# Editing a nanobody against guanine deaminase

The target was this guanine deaminase sequence from Alphaproteobacteria: MQIGRRGLLLATAAALSAHTTPSAAFSQKVVTRSADTLTDEERQHHERYMQMAIDLIDGGPPFGAVIVDHESGEVMCKGRNRGSSNRIYHGEMDAMINCGDEHPQLDWSRLTLYTTGEPCPMCMSAIIWNRIPRVVYATSIRKLTNIGLNQINLDTSTVAGAASFYSGEIISGILKDSTDKMFEDWMASR

The starting nanobody was: QVQLQESGGGLVQAGGSLRLSCAASGRTSRIYRMGWFRQAPGKEREFVAAIIVRMSITNYADSVKGRFTISRDNAKNTVYLQMNSLKPEDTAVYYCAAEDWDDDFEDIIYWGQGTQVTVSS

The two are predicted to dock like this:
Amino acid sequence: MQIGRRGLLLATAAALSAHTTPSAAFSQKVVTRSADTLTDEERQHHERYMQMAIDLIDGGPPFGAVIVDHESGEVMCKGRNRGSSNRIYHGEMDAMINCGDEHPQLDWSRLTLYTTGEPCPMCMSAIIWNRIPRVVYATSIRKLTNIGLNQINLDTSTVAGAASFYSGEIISGILKDSTDKMFEDWMASR
Amino acid sequence: QVQLQESGGGLVQAGGSLRLSCAASGRTSRIYRMGWFRQAPGKEREFVAAIIVRMSITNYADSVKGRFTISRDNAKNTVYLQMNSLKPEDTAVYYCAAEDWDDDFEDIIYWGQGTQVTVSS
Repeated sequence: MQIGRRGLLLATAAALSAHTTPSAAFSQKVVTRSADTLTDEERQHHERYMQMAIDLIDGGPPFGAVIVDHESGEVMCKGRNRGSSNRIYHGEMDAMINCGDEHPQLDWSRLTLYTTGEPCPMCMSAIIWNRIPRVVYATSIRKLTNIGLNQINLDTSTVAGAASFYSGEIISGILKDSTDKMFEDWMASR
Repeated sequence: QVQLQESGGGLVQAGGSLRLSCAASGRTSRIYRMGWFRQAPGKEREFVAAIIVRMSITNYADSVKGRFTISRDNAKNTVYLQMNSLKPEDTAVYYCAAEDWDDDFEDIIYWGQGTQVTVSS
């Protein structure tokens, strides 16, 4: 099932229904920001949660993710690479599946996903379908490719921009110096 | 059902400011985005600004960036459009819109009745 339609308008009985064409509806908008452009307060806020994602890593590939409720600040779910059991269990996928399982009434519209590596096209597609409005990542797909990890070389902002129904914010580079080092060390130790 | 009520429109001199408000009522728990559109006489309705209500993530049309600010009062299900440095070309009927997060794979958008903004030189 593809979702690509926007602009179906419903009005109350006090106002006539006004239907707009898709071009008159909310436009898809993905705002991208890098760690360098954030205020110190914003950056430190995101670094706190990114460190929690990093802390999940336990000797395996350094992919960790946490999903945080923006209003409460609570970490709702956690994920790490479980590719040994199912190759689609990237850290982000694991975190989202755990969120759905652990919180069946979850309001996904107020969540931020923190991940140590830029979401691949599979993971970003899952984020889009859940409509998670903010994604924060550390190490880029380009960096991962350059150090020799297999990647689908299509960046997460390009995937997000292709989804006409998705709106959100992607923040790059949070704690990337730490995670870049972790990925380099892990690759060297193999 | 969601109902939207705009207020704050009026007549203002070029260079002046206005603040529009949009109060949402009814079944507001599934509202994903709220925003503003405008329609000048003889022109198509155009996007102005939006906010993802639970995250305060904002975006703007290029024509208003740096002059307009969208914000939300979380306690009141109300969004505001602060319009500064107004120009005659900002003259339009401004419509509030709210996007419902529907479970059946379609987005539902609710519209207000509109409020007139007139900027004179």

The site consisted mostly of loops. Target Phe26 lay against binder Arg33, Phe37, Ala50, Ala97, Glu99 and Ile109. CDR2 covered a patch formed by target His70, Arg110, Pro133 and Arg134, while CDR3 reached target Arg131. Numbering runs sequentially along each chain and follows no antibody scheme. All structures and binding effects here were computed, and none was measured.

Each design was made from the best one so far, called the parent.

## 1. R33L

When R33L was introduced into CDR1, the predicted complex was tighter. Leucine kept the arginine's contacts with target Phe26 and Ser167, and a shift in pose brought binder Phe47 against target Lys29. A compact hydrocarbon probably suited the space beside the phenyl ring better than a long, charged side chain. This design became the parent.

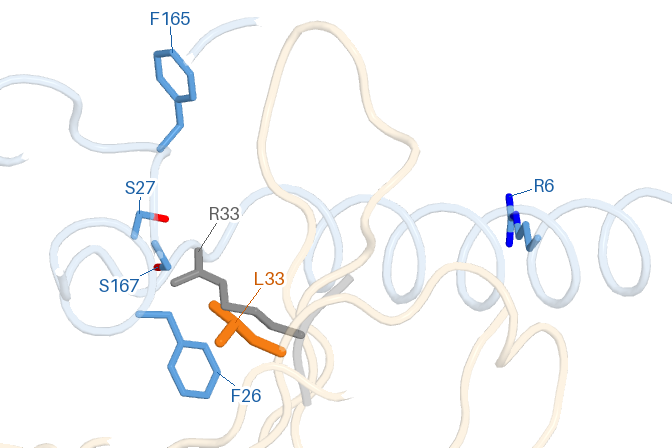
R33L near target Phe26 and Ser167, with the old side chain gray, the new one orange and target residues blue. Only one of the repeated predictions is pictured each time, with dashes for its possible hydrogen bonds; the text follows the consensus of the predictions, so the two can differ.

## 2. I57K

I57K, in CDR2, likely disfavored complex formation, and by a wide predicted margin. The isoleucine had rested on target Pro133, Arg134 and Glu169, whereas the variant could not be placed reliably. Lysine might have paired with Glu169, but lost hydrophobic packing and repulsion from Arg134 may have mattered more.

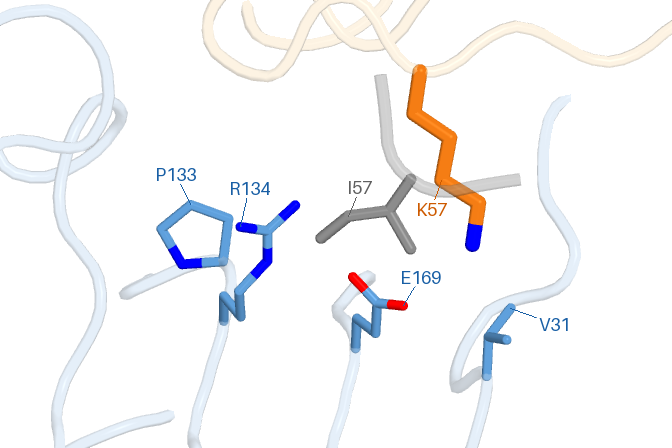
I57K beside target Val31, Pro133, Arg134 and Glu169.

## 3. M55R

The M55R variant was predicted to bind far less favorably than the parent. This CDR2 methionine had lain against target His70, Arg110, Pro133 and Arg134, and no convincing binding mode emerged with arginine. Bringing a positive charge between two target arginines was a plausible cause.

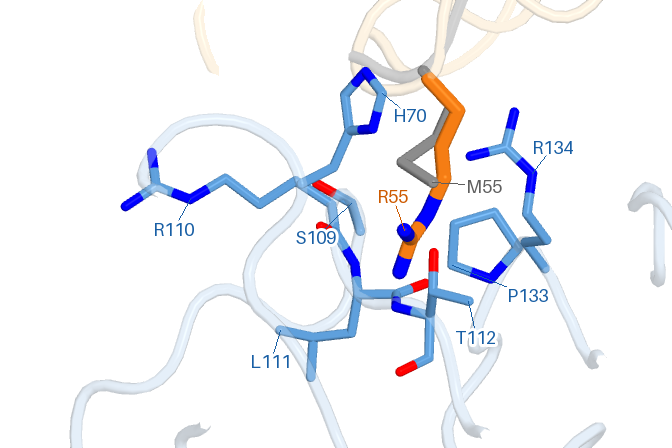
M55R laid onto the parent's pose, near target His70, Arg110, Pro133 and Arg134.

## 4. I52S and M55R

With I52S and M55R together, the modelled complex was much weaker and its geometry uncertain. Binder Ile52 had touched target Pro133 and Ser167, and serine offered less surface for that packing. Since M55R had been so damaging alone, the serine's own effect could not be read.

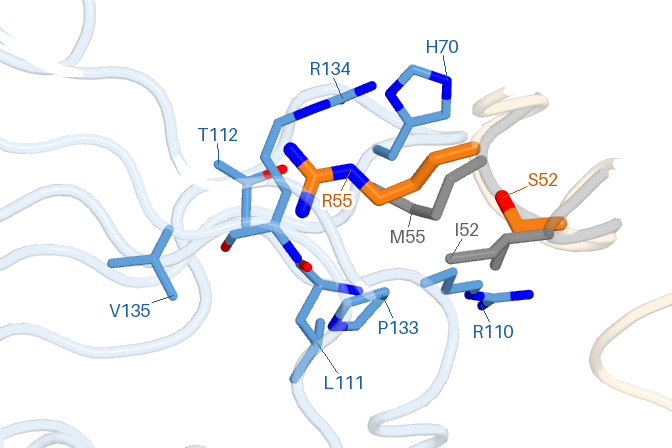
I52S and M55R laid onto the parent's pose, near target His70, Arg110, Pro133 and Arg134.

## 5. Y110V

Y110V was predicted to leave complex formation about unchanged. Neither tyrosine nor valine made a lasting target contact from this position at the end of CDR3. The pose moved and binder Phe47 left target Lys29, at no evident cost. The parent was retained.

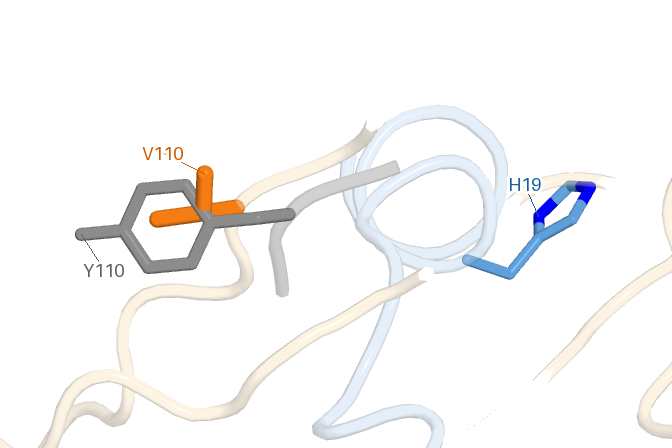
Y110V, shown with target His19.

## 6. R54F and Y110I

The variant carrying R54F and Y110I was computed to bind about as favorably as the parent. In CDR2, Arg54 had formed salt bridges with target Glu71 and Asp107 and touched Ser109, but it also lay against the like-charged target Arg110. Phenylalanine kept only the Arg110 contact, and binder position 110 stayed unengaged.

As the pose adjusted, binder Met55 gained a backbone hydrogen bond to target Arg134, and binder Trp111 met target Ala24. These gains and the relief of repulsion may have offset the lost bridges. Neither edit was kept.

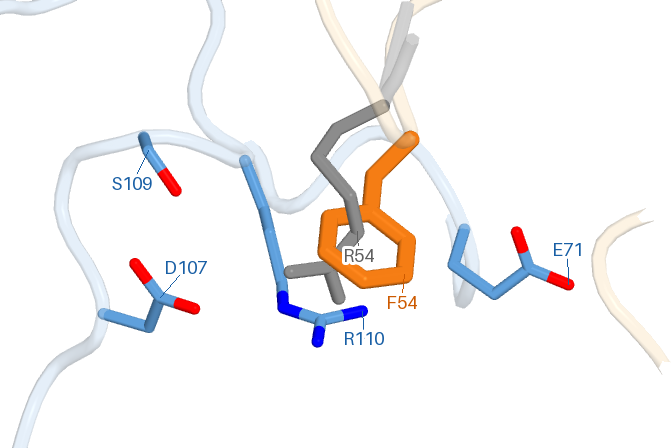
R54F among target Glu71, Asp107, Ser109 and Arg110.

## 7. D107M

When D107M was introduced into CDR3, the computed complex was tighter. The aspartate's salt bridge to target Arg131 gave way to methionine packing against target Phe165. In the shifted pose, binder Glu99 paired with target Lys29 and binder Asn59 hydrogen-bonded to the backbone of target Gln28, while binder Phe47 and Asn59 stopped touching Lys29. Covering an aromatic ring, along with the new polar contacts, probably outweighed the losses. D107M was carried forward.

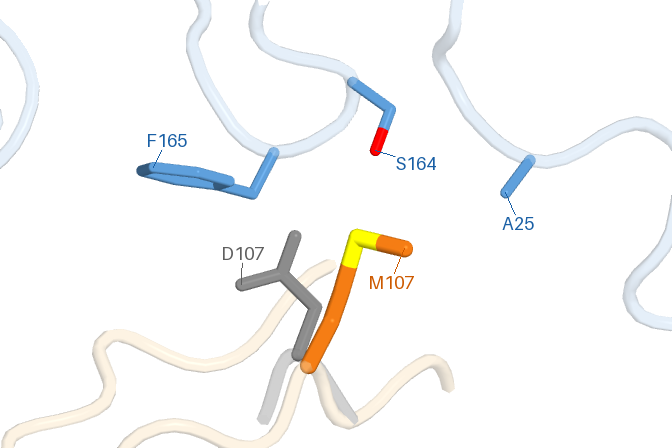
D107M near target Ala25 and Phe165, with the old binder laid onto the new pose.

## 8. M55F and D102G

M55F with D102G was expected to disfavor complex formation strongly. Phenylalanine touched the same target residues as methionine, but binder Ile52 and Ile57 lost target Pro133, and binder Tyr32 lost target Ser109. In CDR3, glycine gave up only a glancing contact with target Arg131. New contacts from binder Ile57 to target Val31 and binder Trp101 to target Arg131 did not compensate. This design alone could not separate the two edits.

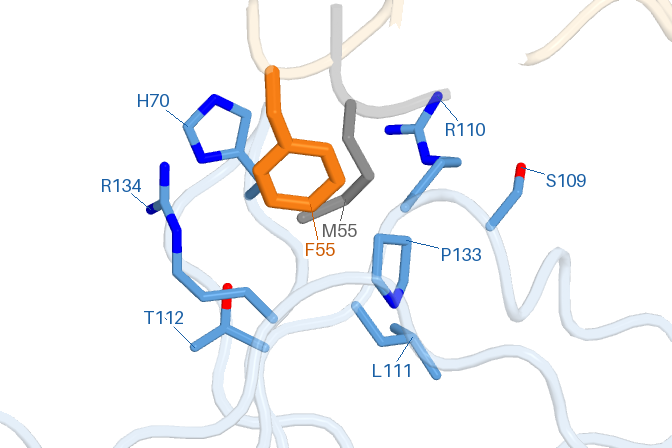
M55F with target His70, Arg110, Pro133 and Arg134.

## 9. M55F

With M55F alone, the nanobody was predicted to bind far less favorably than the parent. The ring kept methionine's partners and added target Leu111. However, binder Ile52 and Ile57 again came off target Pro133, and Ile57 exchanged target Arg134 for Val31. This edit was thus sufficient for a large loss, perhaps because the rigid ring displaced its CDR2 neighbors.

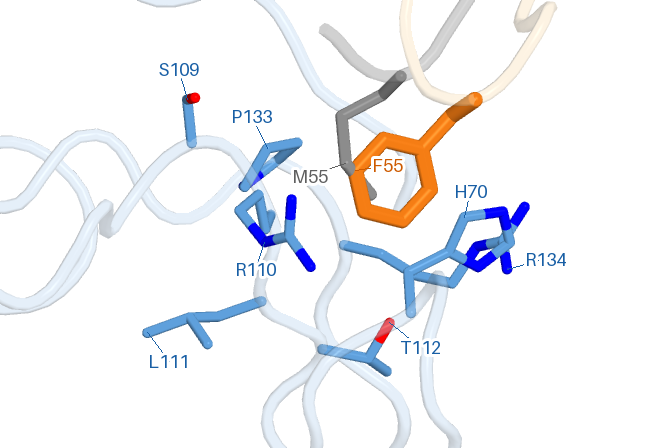
M55F beside target His70, Arg110, Leu111, Pro133 and Arg134.

## 10. M55F and W101D

When M55F and W101D were combined, the predicted complex was much weaker. In the parent's CDR3, Trp101 had leaned on target Trp108, Ser109 and Arg131, but the variant gave no trustworthy structure for comparison. M55F could account for the loss, so the result said little about the aspartate.

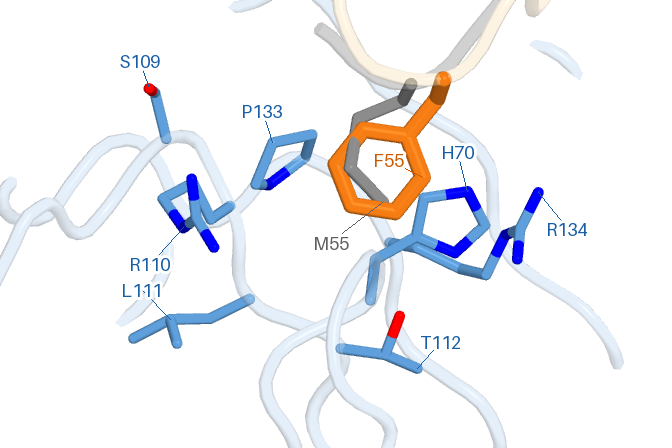
M55F near target His70, Arg110, Pro133 and Arg134.

## 11. L33F

L33F was predicted to disfavor complex formation heavily. Leucine had contacted target Phe26, whereas phenylalanine met target Lys29 instead. Binder Phe47, Ala50 and Ala97 also lost Phe26, suggesting that the larger side chain crowded the target ring out of its seat.

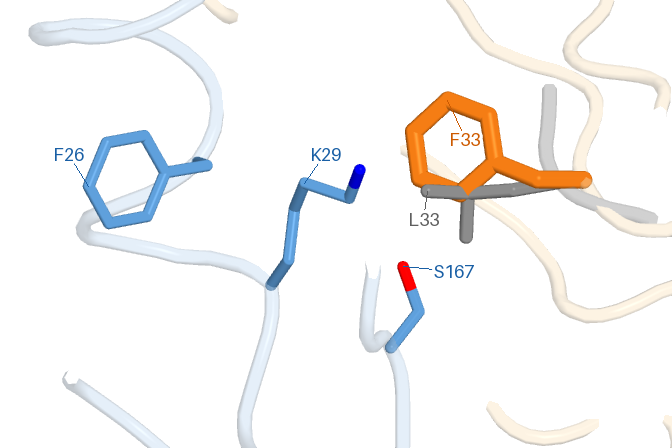
L33F with target Phe26, Lys29 and Ser167.

## 12. L33I

The L33I variant was computed to bind about as well as the parent. Isoleucine preserved the contact with target Phe26, as seemed reasonable for an aliphatic residue of the same size. The pose shifted, restoring binder Phe47 to target Lys29 but breaking the binder's Asn59 hydrogen bond and Glu99 salt bridge and taking its Trp101 off target Ser109. Leucine stayed.

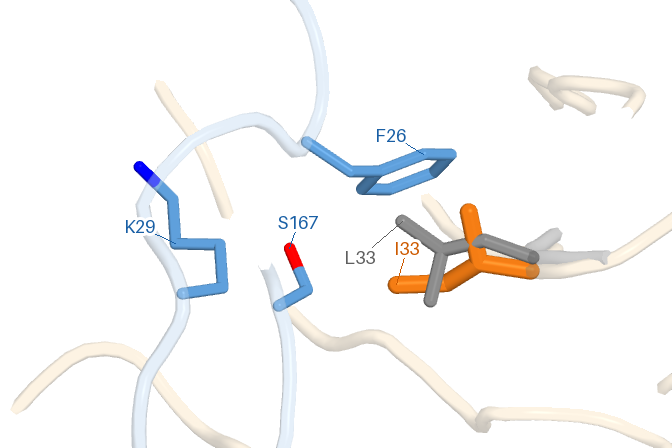
L33I with target Phe26, Lys29 and Ser167.

## 13. Y32Q and N59I

With Y32Q and N59I introduced, the modelled complex was tighter. In CDR1, tyrosine had touched target Ser109 and Pro133 and hydrogen-bonded to the Ser167 backbone, while glutamine only grazed target Arg131 and Ser167. In CDR2, isoleucine gave up asparagine's hydrogen bond but lay along target Gln28, Lys29 and Val31.

Binder Arg54 also gained a hydrogen bond to target Ser109, and binder Ile52 and Ile57 left target Pro133, so that contact was evidently dispensable here. Broader packing at position 59 may have helped, but neither edit was tested alone. Both entered the parent.

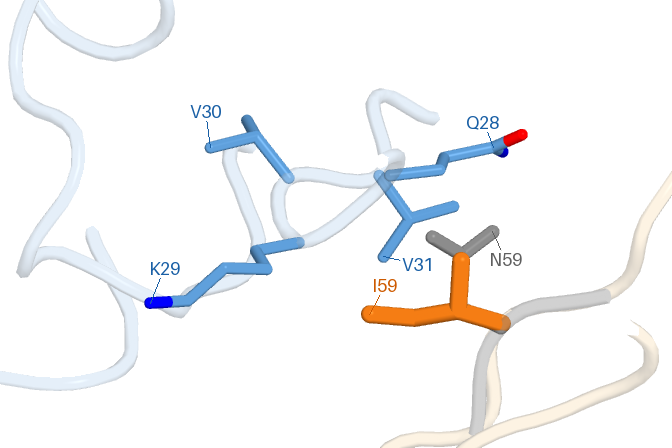
N59I alongside target Gln28, Lys29, Val30 and Val31.

## 14. M55F and I109T

M55F with I109T was expected to make complex formation much less favorable. Phenylalanine retained methionine's partners, but the pose moved and binder Ile57 again traded target Arg134 for Val31. In CDR3, position 109 exchanged packing against target Ala25 for a hydrogen bond between its backbone and that of target Thr21. The loss matched the earlier M55F designs, leaving the threonine's role unresolved.

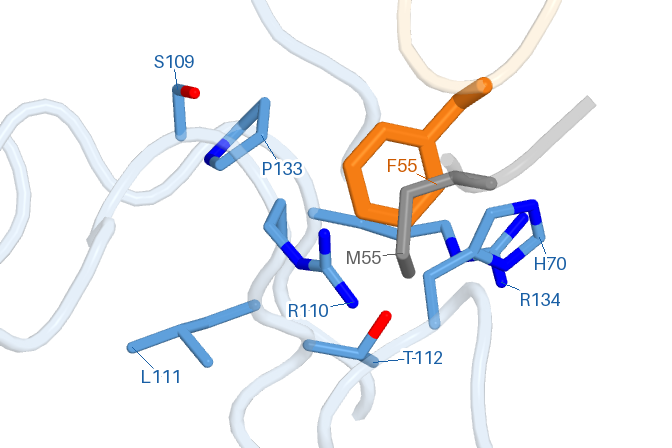
M55F among target His70, Arg110, Pro133 and Arg134.

## 15. W101D and D102K

The variant with W101D and D102K was predicted to bind more favorably than the parent. Tryptophan had by now been resting on target Arg131 and Phe165, and aspartate replaced that packing with a salt bridge to Arg131. Binder position 102 had no persistent contact before or after. The new charge pair was the simplest explanation, although an indirect contribution from the lysine could not be excluded. Both edits were kept.

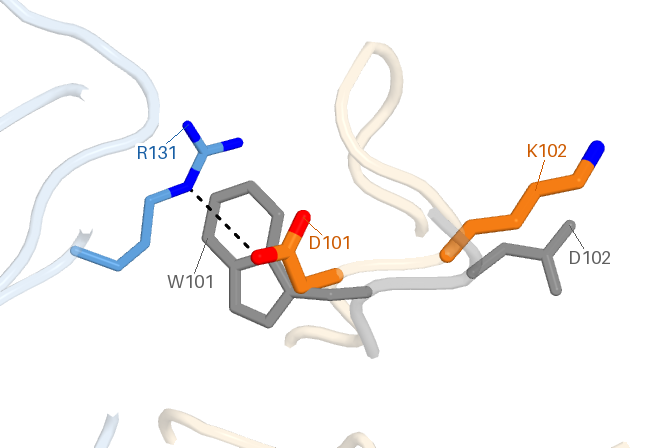
W101D and D102K near target Arg131, with the old binder laid onto the new pose.

## 16. L33W

When L33W was introduced, the predicted complex was far weaker. Leucine had contacted target Phe26, Lys29 and Ser167, but tryptophan merely brushed Ser167. In the altered pose, binder Ala97 and Glu99 lost target Phe26, and binder Phe37 lost target Ala25. Glu99 paired with target Arg131 and binder Ile57 regained target Pro133, without rescuing the design. As with phenylalanine, aromatic bulk seemed to disrupt the packing around Phe26.

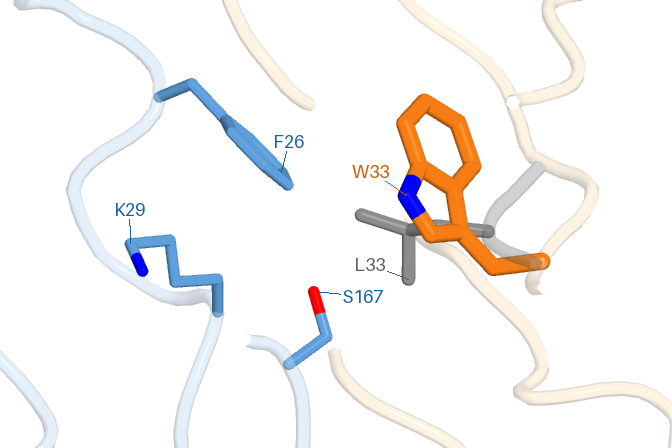
L33W with target Phe26, Lys29 and Ser167.

## The final design and what the target wants

Design 15 was the best overall, with far better predicted binding than the start. It carried Y32Q, R33L, N59I, W101D, D102K and D107M.

Its sequence was: QVQLQESGGGLVQAGGSLRLSCAASGRTSRIQLMGWFRQAPGKEREFVAAIIVRMSITIYADSVKGRFTISRDNAKNTVYLQMNSLKPEDTAVYYCAAEDDKDDFEMIIYWGQGTQVTVSS

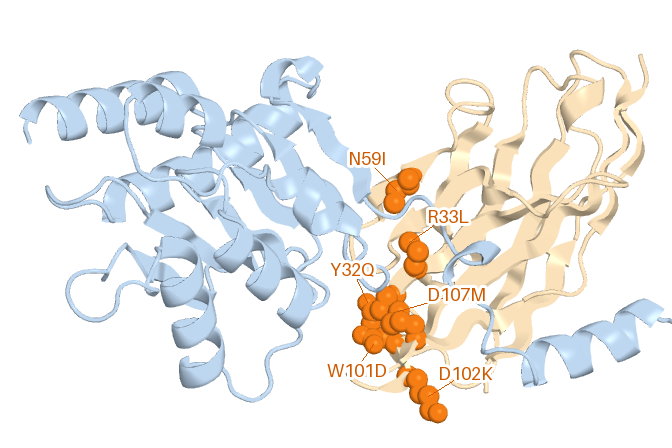
The final complex, with the target pale blue, the binder pale orange and side chains that differ from the start as orange spheres.

The predictions favored a close-fitting, largely hydrophobic seat for target Phe26, built from binder Leu33, Phe37, Phe47, Ala50, Ala97 and Glu99. Position 33 did best with leucine or isoleucine. Against the patch around target Arg134, they favored flexible, uncharged Met55 and hydrophobic Ile57 in the binder.

Around these anchors, the preferred model placed binder Met107 on target Phe165 and binder Ile59 along target Gln28, Lys29 and Val31. Acidic binder residues Glu99 and Asp101 met target Lys29 and Arg131, respectively. The support for Ile59 and Asp101 came only from paired edits. Binder position 110 was tolerant, and the Arg54 salt bridges appeared replaceable in the one design that removed them.

The predictions argued against aromatic bulk at binder positions 33 and 55, and against positive charge at 55 and 57.